The surface this binder covers has two parts: a set of strands and loops dotted with glutamates and serines, and beside it a helical stretch near the start of the chain, rich in leucine and phenylalanine. It belongs to a biotin-requiring enzyme from Zunongwangia, possibly a single domain of it, and the binder is an antibody Fv. Every structure and outcome here comes from a structure prediction model, and none has been tested by experiment.

Here is the target: MLKFLAKLFQLSEKRNNTNAHLENLTPTGEKALITAPEIKGESEFKVSEILIENEGKAAKGQVICSLESKSLSFELESFENAILRWKCKKGDIVKTDDEIVEIELIK

And here is the starting antibody: VH: EVQLVESGGGLVRPGRSLRLSCTVSGFSLRTLSISWVRQAPGKGLEWISFILREGFGGTKEYAASVKGRFTISRDDSKNIAYLQMNSLKTEDTAVYYCTRARFFKFDNQIFLTFVVWGQGTTVTVSS VL: DIQMTQSPSSLSASVGDRVTITCRTSQDIFELLAWYQQKPGKAPKLLIFDADTLETGVPSRFSGSGSGTVFTLTISSLQPEDFAAYYCQQSFSSTVTFGQGTRLEIK

Modelled complex:
Amino acid sequence: MLKFLAKLFQLSEKRNNTNAHLENLTPTGEKALITAPEIKGESEFKVSEILIENEGKAAKGQVICSLESKSLSFELESFENAILRWKCKKGDIVKTDDEIVEIELIK
Amino acid sequence: EVQLVESGGGLVRPGRSLRLSCTVSGFSLRTLSISWVRQAPGKGLEWISFILREGFGGTKEYAASVKGRFTISRDDSKNIAYLQMNSLKTEDTAVYYCTRARFFKFDNQIFLTFVVWGQGTTVTVSS
Amino acid sequence: DIQMTQSPSSLSASVGDRVTITCRTSQDIFELLAWYQQKPGKAPKLLIFDADTLETGVPSRFSGSGSGTVFTLTISSLQPEDFAAYYCQQSFSSTVTFGQGTRLEIK
């Protein structure tokens, strides 16, 4: 059970991006979809907070939203510098593999 | 990249007060939870306090050694977190680090790891 | 508070050696243990969280293991830049505690 939490923080392991100013970065066209994670003992999560505006930029490692269930509350981080295009809104209930946000990498 | 820069350290007499600042750049402080950790000269690490971001209620906790004397706070509009240190003792002499805490909660327990650290600011309490 | 005891308190080893540092806890903390490295005059750096998960950018010669009350940090082939103090940390309780530290010297 508790080992599943480590998987939440390994999404960006294969990418390396060093940038000084987020607003100076431009889209690369490369996209990824972040979906609700599979967590044993948890079937659904409420999107409790969205911290970055739709079409907004997030830095690698920045918290972009939070999810909660009865027993678990955690934050999702962007694993790259990216523009975020949300597929959900605050208050939505999401289940495993439901779409949360599409990110487009910026460099 | 996120950067944390501590300031406000210095030499102060016992019984006096000092306010440390942690200036955040690269990320909006609004998206971060913050902790203070100190290290006395030649000693190990001692956690002091954390403050969660507003979305988690701004929950604060303190180590027993400082509870009642120290107050953590944040001003998200200025991207600055603070540690107000009152009734300082010689035992409070240390390098004080501001950290970005990665947070999750399970069964009402809060779990933190300290992902980014500032360079530290030195507080010396002596007569 | 959960007491964290590291062993050994200090050790010397040669480049290329395999080094193991142990952290023992006064109560079960499941897998919720982190390891930090602190080089002289520098701030600590997160190495491992959730007992066995490497933080991004940490060399693969570092590894963690354990659960419950006994945890280990292993360096599989010691390098000169690994001279540092090492700390374990838990936050399973309502307060955070660190081990007393282990000082590693390179012969």

Heavy-chain residues carry H:, light-chain residues carry L:, and target residues have no prefix. Numbering runs sequentially along each chain, with no antibody scheme applied.

At the outset, three arginines face the glutamates: H:R53 pairs with E49 and E75, while H:R100 and H:R102 share E77. The rest of CDR-H3 follows the target from E75 back to S71, and the light chain rests against the helical stretch. A script picks the swaps, and each candidate is built on the best design so far.

We begin with H:S28T, H:F103I, H:F104I and H:F106M. From what the model says, these swaps likely diminish binding a great deal. H:S28, in CDR-H1, only grazes Q62, but the three CDR-H3 phenylalanines cover a lot of ground: H:F103 lies against E75, H:F104 against L5 and F74, and H:F106 against L2, S71 and L72. With the swaps, the model cannot place the antibody reliably. Losing three flat rings at once is a plausible cause, though we cannot single out any one, and we keep the starting design.

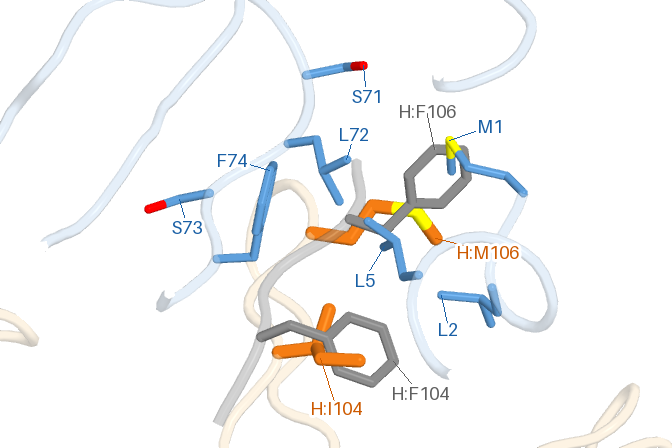
H:F106M and H:F104I near L2, L5, S71, L72 and F74, with old side chains in gray, new ones in orange and target residues in blue. Only one of the repeated predictions is pictured each time, with dashes for its possible hydrogen bonds; the description keeps to bonds found in a majority of the models.

Next come H:T31F, H:F103L, H:F106I and L:E31I. Predicted binding after these swaps is far worse than that of the starting design. Originally H:T31 in CDR-H1 touches L51, and L:E31 in CDR-L1 touches K3. The candidate adds bulk at the first, removes a negative charge beside a lysine at the second, and again trades two CDR-H3 rings for aliphatic side chains. No dependable pose emerges, so the hydrophobic replacements do not seem to suffice as a group. We set them aside.

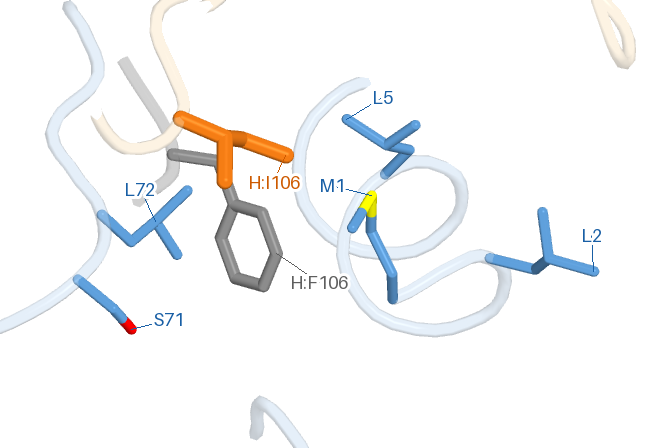
H:F106I, shown with M1, L2, L5, S71 and L72.

Now take H:F106Y with H:D107Y. With this pair, the binder is predicted to grip the target better. As a tyrosine, position 106 keeps S71, gives up L2 and L72, and picks up M1. Position 107 keeps its backbone hydrogen bond to S71, and its new ring also rests on that serine. Tyrosine offers a broad face with a polar tip, which may suit this partly exposed loop, and shedding an aspartate may help near an acidic surface. We cannot divide the credit, but both swaps go forward in the best design so far.

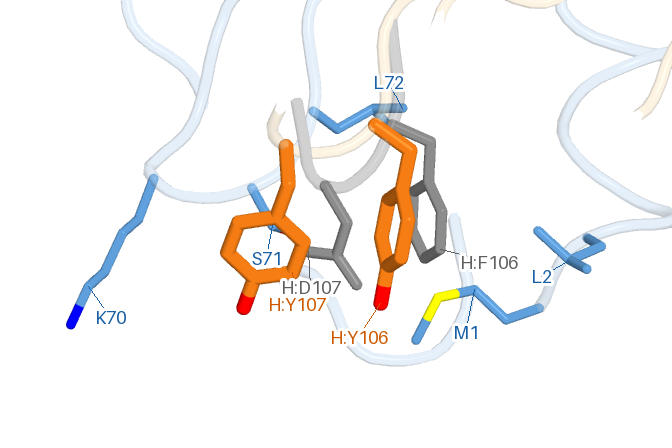
H:F106Y and H:D107Y beside M1, L2, K70, S71 and L72.

Moving to CDR-H2, we try H:R53K and H:G55N. When they are applied, contact with the target should weaken sharply. H:R53 forms salt bridges with both E49 and E75, while H:G55 just brushes E49; afterwards, the model has no trustworthy placement. Lysine keeps the charge but lacks the wide guanidinium group that can span two carboxylates. Replacing glycine could also strain the loop, so either swap may be responsible, and neither is kept.

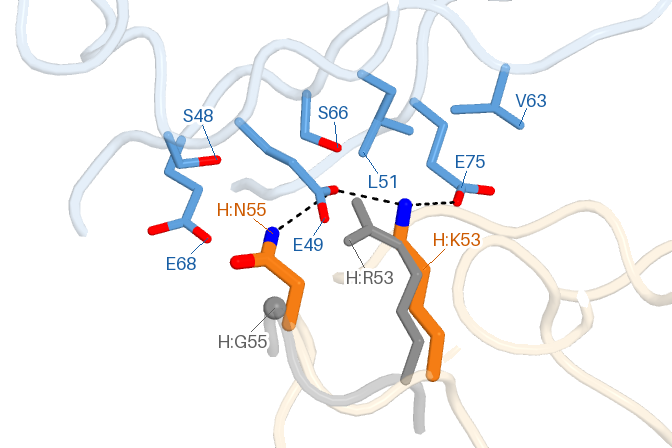
H:R53K and H:G55N, with E49, L51, S66 and E75 among the nearby target residues.

Here is a single swap, H:F103V. The computed call is binding greatly weakened relative to the best design so far. The phenylalanine lies against E75, and with valine the complex no longer settles into a credible arrangement. A short, branched side chain probably cannot cover the glutamate or support the loop as the ring does. That also fits the earlier candidates with isoleucine and leucine here, although they carried other swaps. The phenylalanine stays.

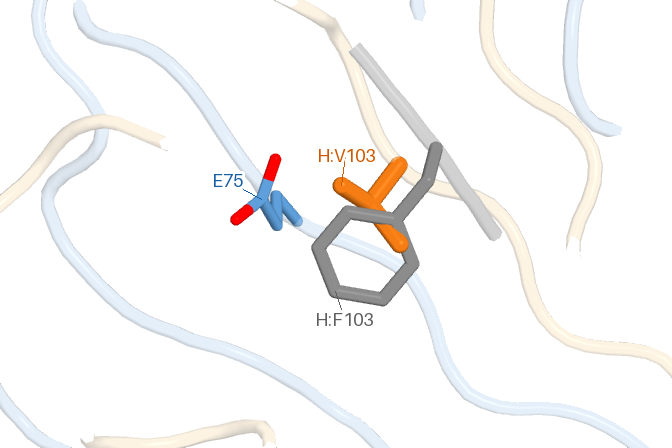
H:F103V next to E75.

On the light chain, we have L:F30Y and L:E55D. Compared with the best design so far, they produce roughly equivalent predicted binding. L:F30 in CDR-L1 touches L2, and the tyrosine loses that contact. Position 55, in CDR-L2, makes no lasting contact as either acid. The touch on L2 appears dispensable, but with no gain the pair is not adopted.

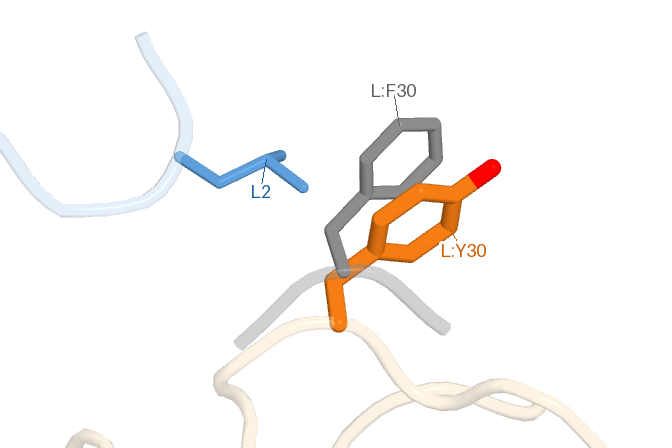
L:F30Y and the target's L2.

Back in CDR-H3, consider H:R100L. From what the model says, it likely diminishes binding severely. The arginine donates a hydrogen bond to the backbone of G61 and forms a salt bridge with E77. Leucine's side chain can do neither, and the model loses any clear idea of where the antibody sits. Since this swap comes alone, we have good reason to regard the arginine as an anchor, and we retain it.

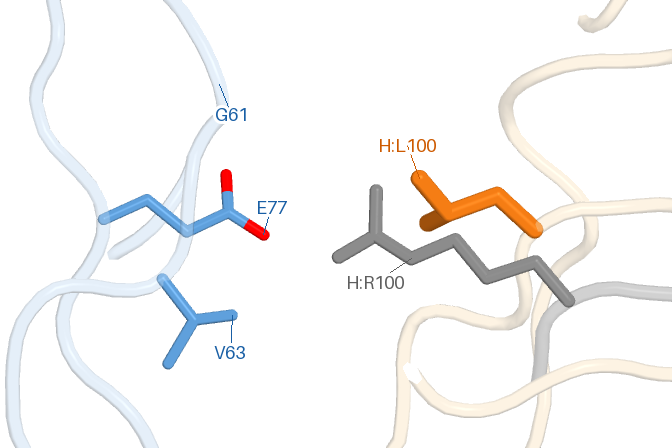
H:R100L, shown with G61, V63 and E77.

What about L:F30Y by itself? Predicted binding is about on par with that of the best design so far. Once more the phenylalanine's contact with L2 disappears and the tyrosine finds no regular partner. This edge of the interface seems indifferent to the added hydroxyl, and we carry on without it.

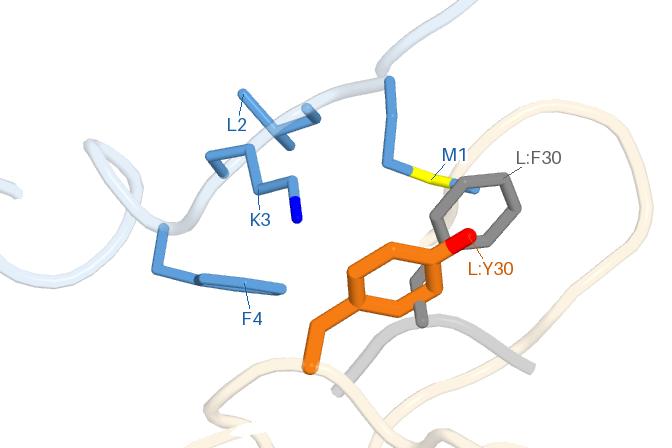
L:F30Y near M1, L2, K3 and F4.

The next candidate combines H:K105W and L:T53Y. With these, the binder is expected to grip the target far worse. H:K105 makes a backbone-to-backbone hydrogen bond with S73, while L:T53 in CDR-L2 has no persistent contact in the current design. With both replaced, no convincing pose is found. Tryptophan could in principle make the same backbone bond, so crowding by either large ring, or the lost positive charge, may be the trouble. Both are dropped.

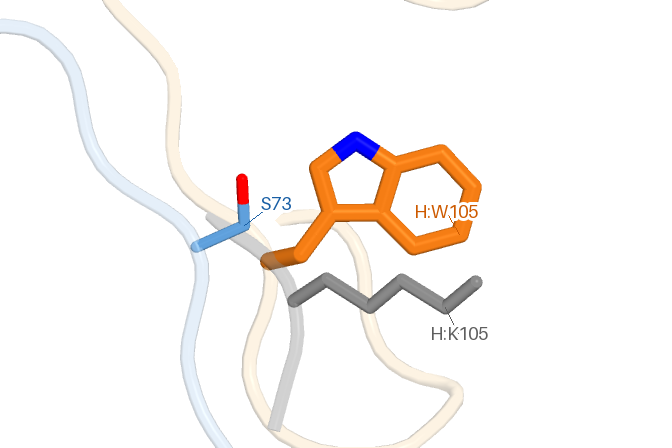
H:K105W beside S73.

Now we apply H:G58L, L:F30Y, L:T53S and L:E55D. Together, they should strengthen contact with the target. Position 58 in CDR-H2 has no steady partner before or after, nor does L:55. L:Y30 again lets go of L2, and L:S53 comes lightly against A6 and Q10. These contacts hardly explain the gain. Because L:F30Y and L:E55D were neutral as a pair, we might suspect the other two swaps, or the combination. All four enter the best design so far.

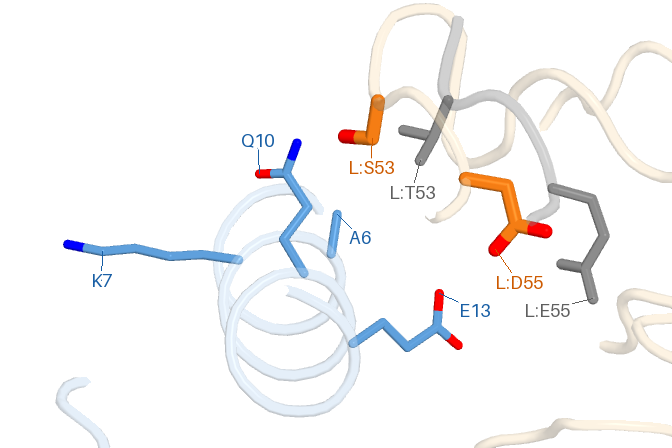
L:T53S and L:E55D, shown with A6, K7, Q10 and E13.

Then come H:R102N and H:K105L, both in CDR-H3. The model's call is binding much weakened relative to the best design so far. H:R102 touches F9 and forms a salt bridge with E77, and H:K105 holds S73 through its backbone. After the swaps, the antibody's position is uncertain. Two positive charges have left a loop that faces glutamates, and asparagine is probably too short to stand in for arginine. We cannot separate the effects, and we keep neither swap.

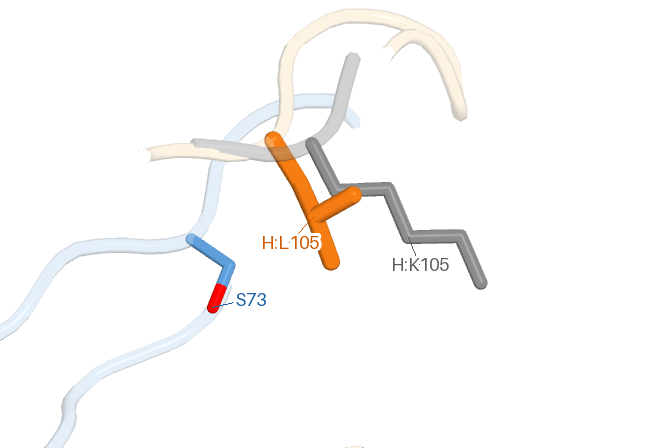
H:K105L with the target's S73.

In the same loop, we try H:A101I. Compared with the best design so far, it produces tighter predicted binding. Neither alanine nor isoleucine makes steady contact with the target, so the contacts offer no explanation. The position sits between the two arginines that reach E77, and a larger, branched side chain may steady them from within the antibody. That is only an inference, but the swap is carried forward.

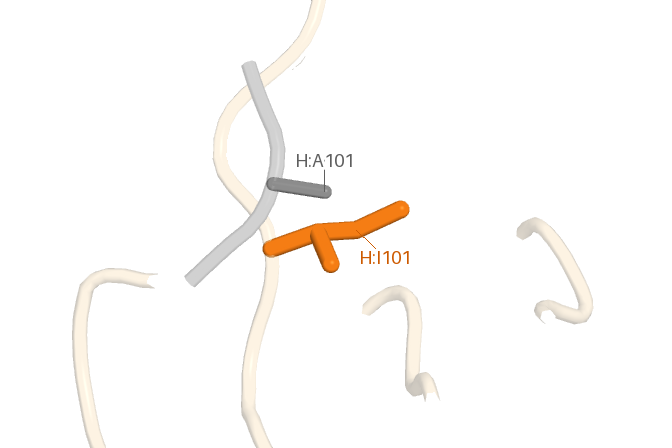
H:A101I, with no target residue close enough to be drawn.

Next we pair H:Y106G with L:E31V. From what the model says, this likely diminishes binding. The tyrosine rests on S71, whereas glycine only skims S71 and L72. L:E31 has no regular contact by now, and the valine reaches F4. The pose shifts, and H:Y107 gains contact with L72 but loses its backbone hydrogen bond to S71. Removing the ring may loosen the loop by more than the new hydrophobic contacts repay, though the valine could also contribute to the shift. We discard the pair.

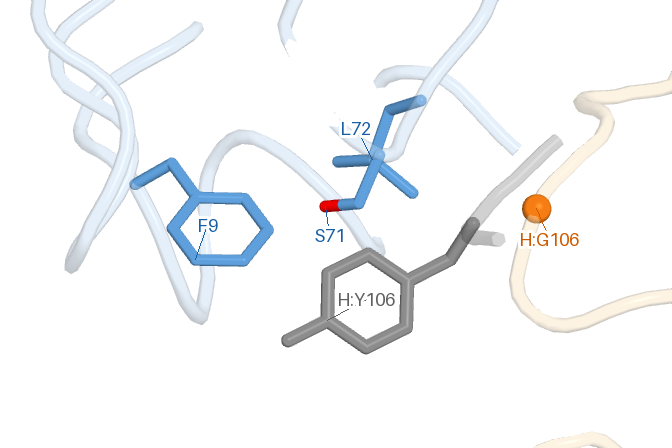
H:Y106G near F9, S71 and L72.

We turn to H:R53N with L:S53Y. Predicted binding after these swaps is far worse than that of the best design so far. H:R53 bridges E49 and E75, which short, neutral asparagine is unlikely to manage, and L:S53 has no lasting contact in the current design. The model cannot dock this candidate with confidence. Both positions also featured in earlier large losses, always alongside another swap, so the blame remains unresolved and neither swap is kept.

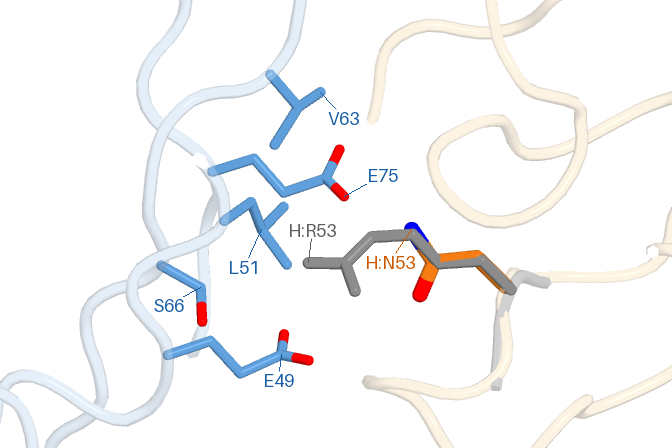
H:R53N laid onto the earlier design's pose, with E49, L51, V63, S66 and E75.

The best design overall therefore carries H:G58L, H:A101I, H:F106Y, H:D107Y, L:F30Y, L:T53S and L:E55D. It is predicted to bind far better than the start, through a confidently modelled interface carried by the heavy chain.

Here is its sequence: VH: EVQLVESGGGLVRPGRSLRLSCTVSGFSLRTLSISWVRQAPGKGLEWISFILREGFGLTKEYAASVKGRFTISRDDSKNIAYLQMNSLKTEDTAVYYCTRIRFFKYYNQIFLTFVVWGQGTTVTVSS VL: DIQMTQSPSSLSASVGDRVTITCRTSQDIYELLAWYQQKPGKAPKLLIFDADSLDTGVPSRFSGSGSGTVFTLTISSLQPEDFAAYYCQQSFSSTVTFGQGTRLEIK

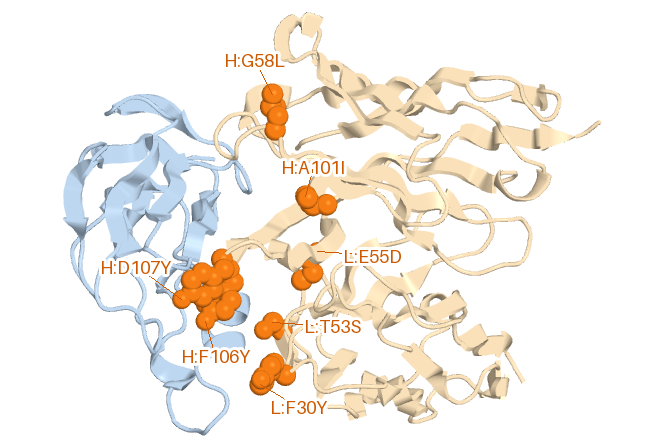
The whole final complex, with the target in pale blue, the binder in pale orange and side chains that differ from the start as orange spheres.

So what does this target want? The predictions favor arginines facing its glutamates: H:R100 at E77 and G61 most clearly, with H:R102 at E77 and H:R53 across E49 and E75. They favor aromatic rings along the neighboring surface, above all H:F103 on E75, along with H:F104 on L5, L72 and F74, and tyrosines at H:106 and H:107 around S71. H:F27 and H:F56 also contribute contacts, though neither was varied. The backbone hydrogen bonds from H:K105 to S73 and from H:Y107 to S71 look worth preserving, as does isoleucine at H:101.

The predictions argue against trading CDR-H3 rings for aliphatic side chains or glycine, and against removing the positive charges. On less direct evidence, they also discourage tyrosine at L:53. The room for variation seems to lie at the margins, where conservative swaps such as those at L:30 and L:55 leave predicted binding intact.